The target is the RUN domain of human Pleckstrin homology domain-containing family M member 2.

Target sequence: RNHDKVLQRLCEHLDHALLYGLQDLSSGYWVLVVHFTRREAIKQIEVLQHVATNLGRSRAWLYLALNENSLESYLRLFQENLGLLHKYYVKNALVCSHDHLTLFLTLVSGLEFIRFELDLDAP

Starting nanobody, numbered sequentially along the chain: QLQLVESGGGLVQAGGSMRLSCAASRNIIDDAAGWHRQAPGKQRELVAKIYLGRTDYADSVKGRFTISRDNTKNTVYLQMNSLKVEDTAVYYCAAFDLELLQLYWGQGTQVTVSS

The predicted pose of the binder on its target:
């Protein structure tokens, strides 16, 4: 039970780091990550019964990336595509700062040792 | 602040077995832990991982390798059976502290599988 709370707080921290600096917080980062996400995963998230907003789809996407151990790969794509990020994020957003994104990548590399089994269709 | 020391490596014939140990300087029951390996000229790859009883393995070692831990000894193990020459590598223990969000590595131990 206590380990579930630790993983939940970790997921909230990751979500907040990705949300920080969005120009339209109500859309979340879903509107960005669809540009990098394979078609099958987009469809999987769009048909979730209990996820009706783009902010919710952002969290579902994060959970899928953690379950597939692919979050690090996506963050490296962010580093390579700053022009696209600036369409959705302010310039001092965490994911747009080279130093902050490098620290975020270091943290995310430790997550490979955790087998996540997150429910995408949860509130 | 966390020290990890691997042991148990060495020379073994193909088809043999070997157990690696990773002794931690503190209780790591709440940490995520695992083993990587790096063969000469290759990139480091994750071999096995464990967090609170949840385990996973690289496809190349499934069915042959088992990760486990003994919480009374603060030790993580990698049992390697049916060893192949391609398992030859330096094996590294790692642990991830979820409160500090820090990754710690051991020094590595050489495993050499001869035909």
């Amino acid at each position: 039970r206590n380990h579930d709370k630790v993983l939940q707080r970790l997921c909230e921290h990751l979500d907040h780091a990705l949300l920080y600096g969005l120009q339209d917080l109500s859309s979340g980062y879903w509107v960005l990550v669809v540009h990098f996400t394979r078609r099958e995963a987009i469809k999987q998230i769009e048909v979730l019964q209990h996820v009706a907003t783009n902010l919710g789809r952002s969290r579902a996407w994060l959970y899928l990336a953690l379950n597939e151990n692919s979050l690090e790969s996506y963050l490296r794509l962010f580093q390579e595509n700053l022009g696209l990020l600036h369409k959705y994020y302010v310039k001092n957003a965490l994911v747009c700062s080279h130093d902050h994104l490098t620290l975020f990548l270091t943290l995310v590399s430790g997550l490979e040792f955790i087998r996540f089994e997150l429910d995408l269709d949860a509130p | 602040q966390l020290q990890l020391v691997e042991s148990g490596g060495g020379l073994v014939q193909a088809g043999g077995s070997m157990r690696l140990s990773c002794a931690a300087s503190r209780n790591i029951i709440d940490d995520a832990a695992g083993w990587h390996r790096q063969a000469p000229g290759k990139q480091r790859e994750l071999v096995a991982k464990i967090y609170l009883g949840r385990t996973d393995y690289a496809d190349s070692v499934k069915g042959r390798f088992t990760i486990s831990r003994d919480n009374t000894k603060n030790t993580v193990y990698l049992q390697m059976n049916s060893l192949k020459v391609e398992d030859t590598a330096v094996y590294y223990c790692a642990a991830f502290d979820l409160e500090l969000l820090q990754l710690y590595w051991g020094q590595g131990t050489q495993v050499t599988v001869s035909s």

All structures and effects on binding described here are predicted by computer, not measured at the bench.

## Positions 32, 33 and 52

What does Ala32Gly/Ala33Thr/Leu52Asp do to the starting nanobody? Predicted affinity is about the same, so the start remains the working design. In CDR1, glycine gives up most of alanine's packing against target Phe113 and Ile114. In CDR2, Asp52 adds a hydrogen bond to target His3 but lies near the target's negatively charged Asp4. Gains and losses may cancel.

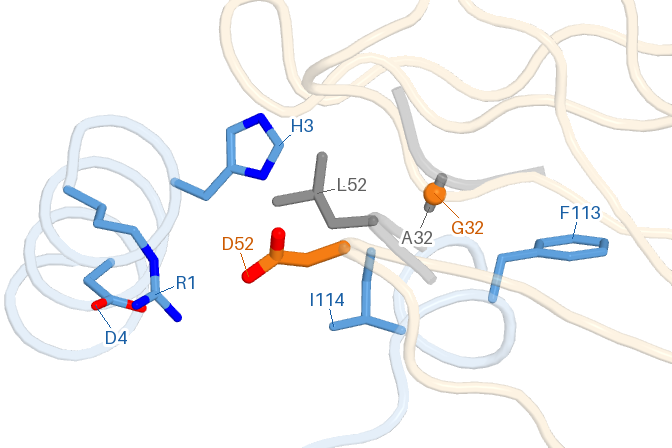
Leu52Asp and Ala32Gly, with old side chains gray, new ones orange, and target residues including His3, Asp4, Phe113 and Ile114 blue. In every panel, a dashed line is a polar contact in that particular model; the text goes by what most predictions agree on, which may be fewer bonds.

## Positions 29, 33 and 98

How about Ile29Asp/Ala33Thr/Leu98Pro? Predicted affinity is much higher, and this mutant becomes the working design. In CDR3, Pro98 rests against target Val6 and Ile114 as leucine did, while neighboring Glu99 gains packing on Val6 and a salt bridge to target Arg9. Positions 29 and 33 still make little contact. Proline's rigid ring may help position the loop, but no mutant tests it alone.

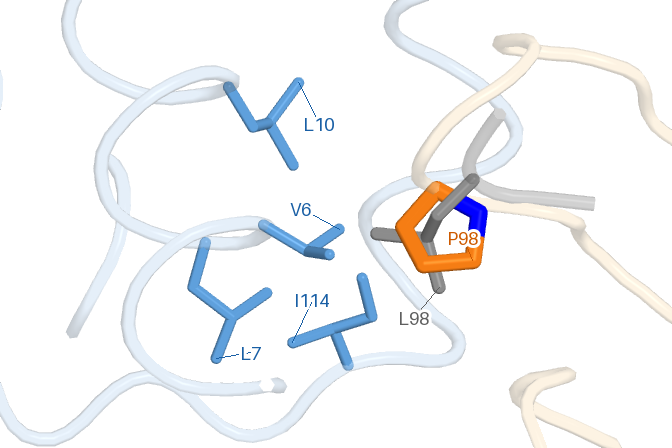
Leu98Pro beside target Val6, Leu7, Leu10 and Ile114.

## Within CDR1

Does Asp29Ala/Asp31Phe/Ala32Gly make a difference? Predicted affinity hardly moves, and the mutant is set aside. Phe31 only grazes target Arg1, Gly32 loosens contact with target Phe113 and Ile114, and binder Glu99 loses its salt bridge. New packing elsewhere, on target Phe113 and Arg115, may compensate.

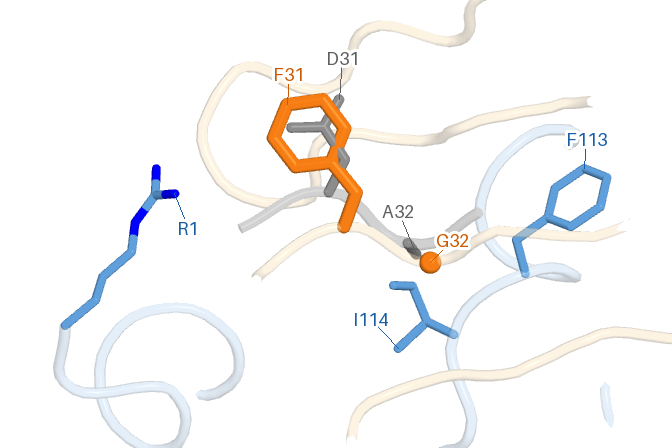
Ala32Gly and Asp31Phe with target Arg1, Phe113 and Ile114.

## Positions 32, 52 and 55

What would you expect from Ala32Gly/Leu52Asp/Thr55Pro? This mutant has lower predicted affinity and is dropped. Gly32 again sheds packing, yet Asp52 forms a salt bridge with target Arg1, and the Pro55 backbone hydrogen-bonds to target Arg115. These contacts do not readily explain the decline.

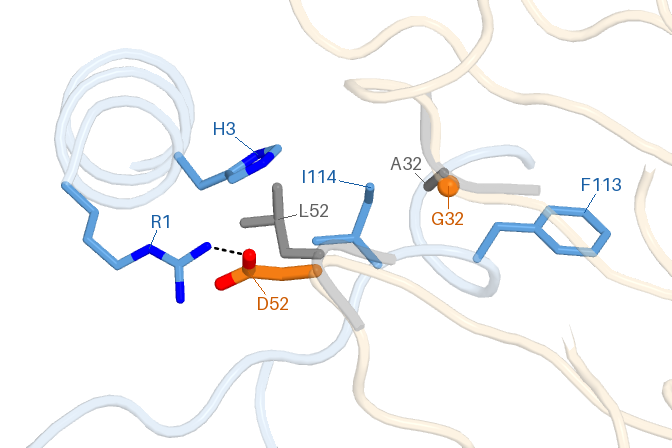
Leu52Asp and Ala32Gly with target Arg1, His3, Phe113 and Ile114.

## Proline in CDR2

And Thr55Pro by itself? Predicted affinity stays level, so threonine remains. Either residue just brushes target Arg115, while contacts elsewhere are both gained and lost. Proline alone therefore does not account for the previous result.

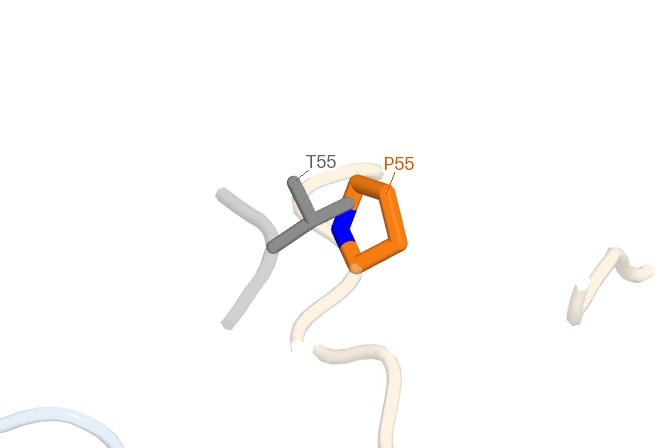
Thr55Pro, with no target residue near enough to draw.

## Positions 29, 32 and 52

Where does Asp29Ala/Ala32Gly/Leu52Asn land? It roughly matches the working design in predicted affinity and is not kept. Asn52 retains leucine's packing on target His3 and adds a hydrogen bond, perhaps offsetting the packing lost at binder positions 32 and 99.

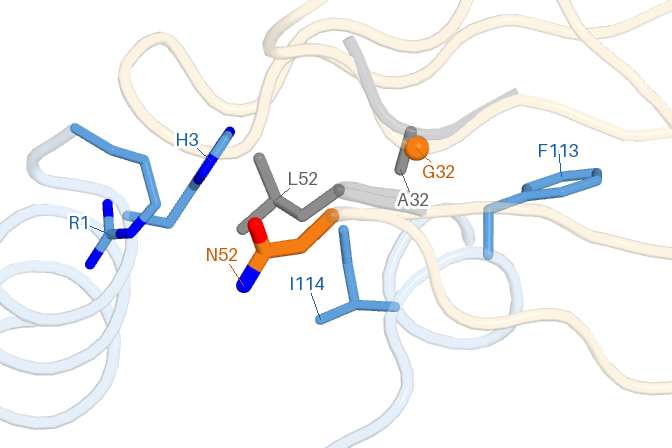
Leu52Asn and Ala32Gly near target Arg1, His3, Phe113 and Ile114.

## Positions 32, 98 and 99

What follows from Ala32Gly/Pro98Leu/Glu99Leu? Predicted affinity is far lower, and the working design stands. The old residues packed against target Val6, Phe113 and Ile114, with Glu99 also pairing with target Arg9. The mutant cannot be placed reliably on the target, so there are no new contacts to interpret.

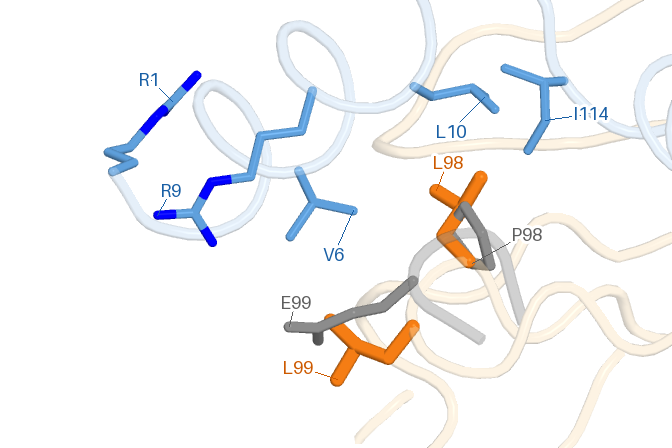
Pro98Leu and Glu99Leu with target Val6, Arg9 and Ile114.

## Glutamate at 34

What happens with Gly34Glu in CDR1? The result is lower predicted affinity, so glycine stays. Gly34 lightly touches target Phe113, whereas Glu34 finds no stable partner and the nanobody sits differently. A long, charged side chain may be hard to accommodate near that aromatic ring.

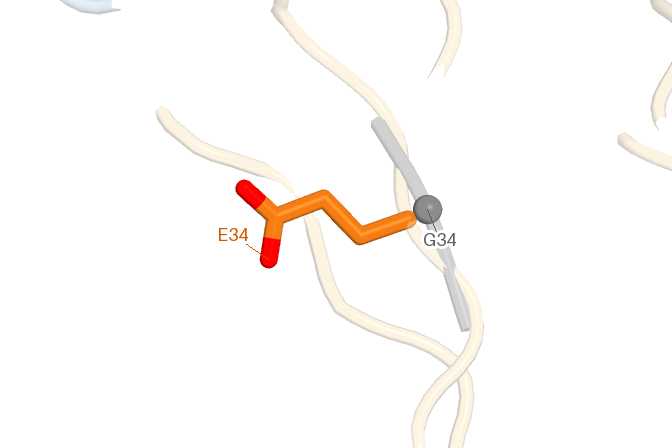
Gly34Glu, with the old binder overlaid on the new pose and no target residue near enough to draw.

## Tyrosine at 101

How does Leu101Tyr fare in CDR3? Predicted affinity is higher, and the mutation joins the working design. Tyrosine keeps leucine's packing against target Leu10 and Leu107, and adds packing and a hydrogen bond with target His13. A ring tipped with a hydroxyl seems well suited to a hydrophobic patch with a polar edge.

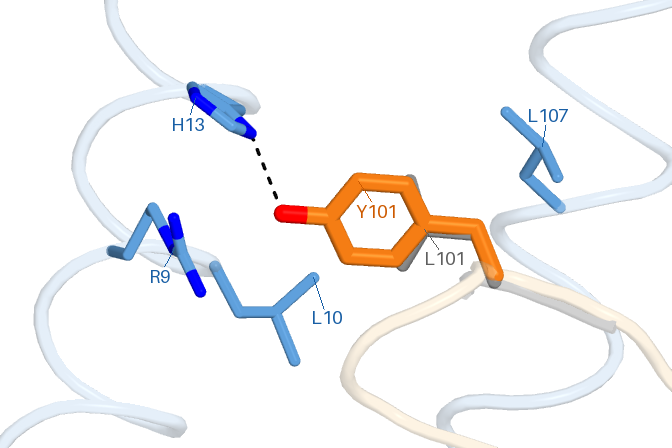
Leu101Tyr among target Arg9, Leu10, His13 and Leu107.

## Leucine at 99

What does Glu99Leu do alone? It lowers predicted affinity and is not adopted. In the current model, Glu99 packs against target Arg1 and Val6 and forms a salt bridge with Arg1. Leucine keeps only the Val6 contact, suggesting that the charge is useful here.

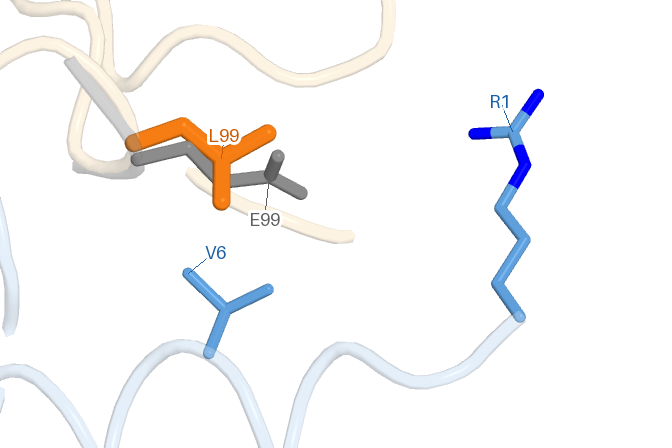
Glu99Leu beside target Arg1 and Val6.

## Positions 30, 33 and 99

And the combination Asp30Asn/Thr33Ala/Glu99Leu? Predicted affinity is much lower, leaving the working design in place. Positions 30 and 99 both lose their salt bridges to target Arg1, although Asn30 still hydrogen-bonds to target His3. Position 33 only skims target Phe113 either way. Removing both acids plausibly explains the larger drop, but neither CDR1 mutation is tested alone.

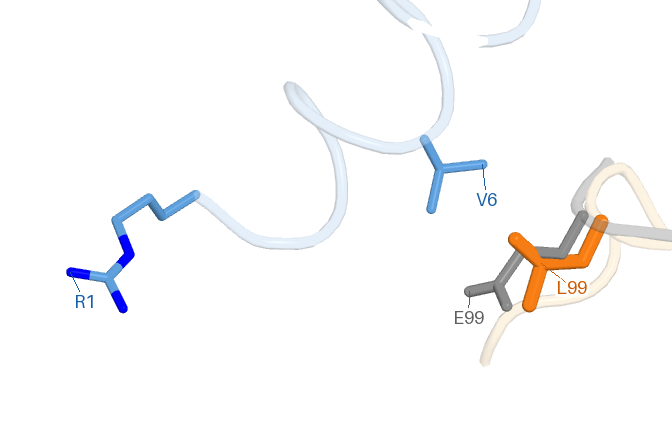
The Glu99Leu mutation of this combination, with target Arg1 and Val6.

## Tyrosine at 99

How does an aromatic ring compare, in Glu99Tyr? Predicted affinity falls sharply, and glutamate is retained. Tyrosine lies against target Val6 but cannot replace the salt bridge to target Arg1. Leucine has the same limitation, so the contacts leave tyrosine's larger penalty unexplained.

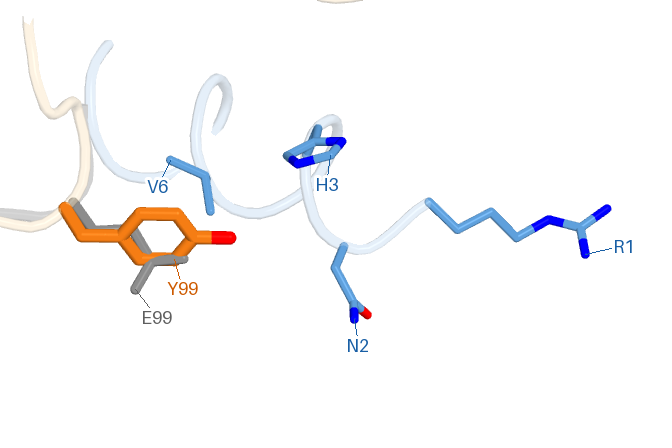
Glu99Tyr with target Arg1, Asn2, His3 and Val6.

## Aspartate at 52

What about Leu52Asp on its own? Predicted affinity is slightly higher, making this the working design. Aspartate preserves the packing on target His3 and adds a hydrogen bond to it, while binder Lys49 and Tyr51 gain packing. Repulsion from nearby target Asp4 may limit the benefit.

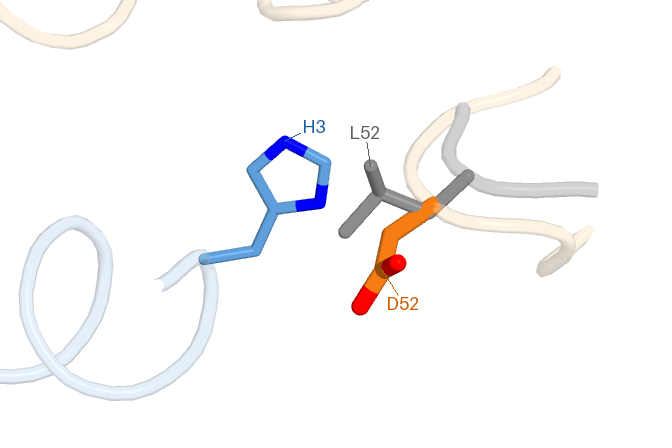
Leu52Asp beside target His3.

## Position 99 alongside Asp52

With Asp52 in place, does Glu99Leu behave differently? Predicted affinity is again lower, so Glu99 stays. Its salt bridge is now with target Arg9, and leucine loses that while still touching target Val6. No other contact changes, which strengthens the case for a negative charge here.

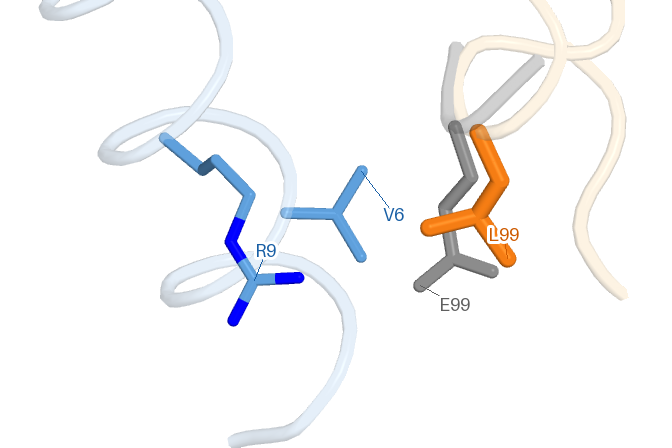
Glu99Leu with target Val6 and Arg9.

## Alanine at 29

What if a CDR1 acid is removed, in Asp29Ala? Predicted affinity is essentially unchanged, and Asp29 remains. Both residues make only glancing contact with target His3. Binder Asp52 loses its hydrogen bond and Glu99 its salt bridge without evident cost, a caution against leaning too hard on any one modelled contact.

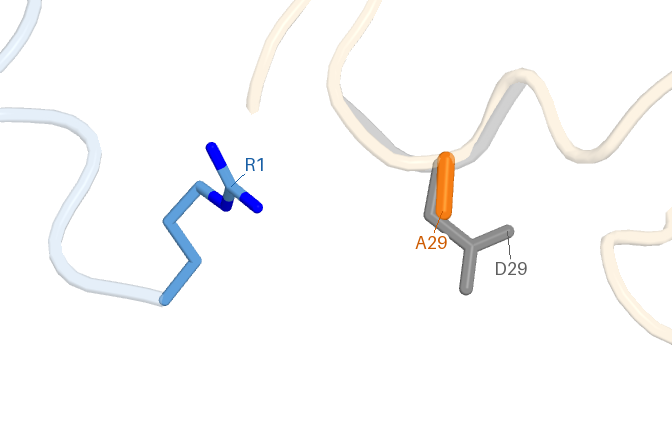
Asp29Ala with target Arg1.

## Across the CDRs

Which way does Ala32Gly/Asp52Asn/Tyr101Leu go? Its predicted affinity is far lower, and it is discarded. Gly32 scarcely reaches target Phe113 and Ile114, and Asn52 lets go of target His3. Leu101 keeps target Leu10 but loses Leu107 and the hydrogen bond to His13. Losses in all three loops probably add up.

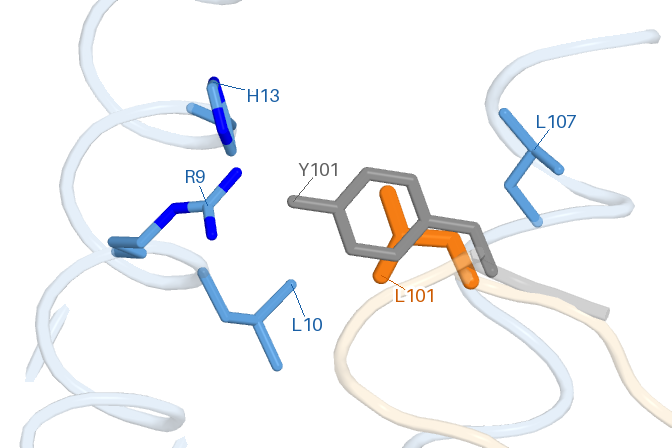
Tyr101Leu among target Arg9, Leu10, His13 and Leu107.

## Tryptophan at 27

What does Asn27Trp do in CDR1? Predicted affinity comes out lower, so asparagine stays. Neither residue holds a lasting contact with the target. Binder Glu99 loses its salt bridge to target Arg9, but Asp29Ala tolerates that same loss, so the cause is unclear.

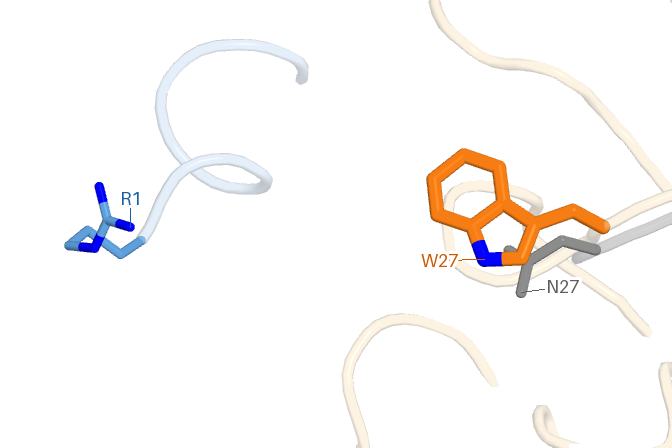
Asn27Trp with target Arg1.

## Reading the interface

The best design in the series carries Ile29Asp/Ala33Thr/Leu52Asp/Leu98Pro/Leu101Tyr. Its predicted affinity is far higher than the start's, and its interface is modelled with confidence.

Its sequence: QLQLVESGGGLVQAGGSMRLSCAASRNIDDDATGWHRQAPGKQRELVAKIYDGRTDYADSVKGRFTISRDNTKNTVYLQMNSLKVEDTAVYYCAAFDPELYQLYWGQGTQVTVSS

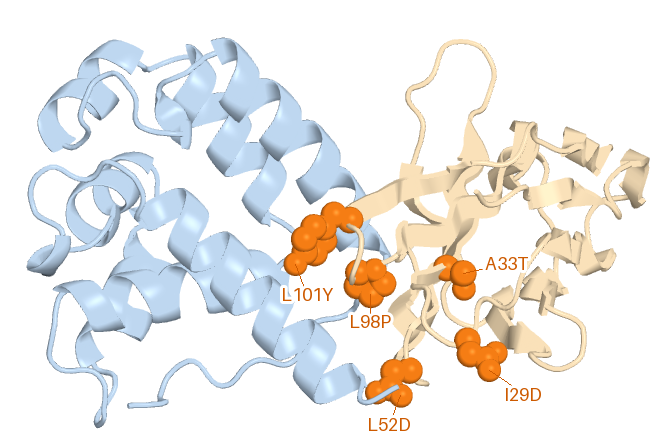
The whole complex, with the target pale blue, the binder pale orange and side chains that differ from the start as orange spheres.

So what does this target want? The predictions favor a largely hydrophobic cradle around target Phe113 and Ile114, built from binder Ala32, His36, Leu46, Lys49, Tyr51, Ala94, Phe96, Leu103 and Trp105. His36 and Lys49 also hydrogen-bond to target Glu112. Apart from Ala32, these positions are never varied, so their roles rest on modelled contacts.

In CDR3, the predictions favor tyrosine at 101, spanning target Leu10, Leu107 and His13, and glutamate at 99, within reach of target Arg1 or Arg9. A hydrogen-bonding aspartate at 52 helps slightly. Binder Pro98 against target Val6, and binder Asp30 beside target Arg1 and His3, also look worth keeping, though their support comes from combined mutations.

The changes to avoid, by these predictions, are leucine or tyrosine at 99, glutamate in place of the small Gly34, and tryptophan at 27. Glycine at 32 gives up packing and appears in no mutant with higher predicted affinity.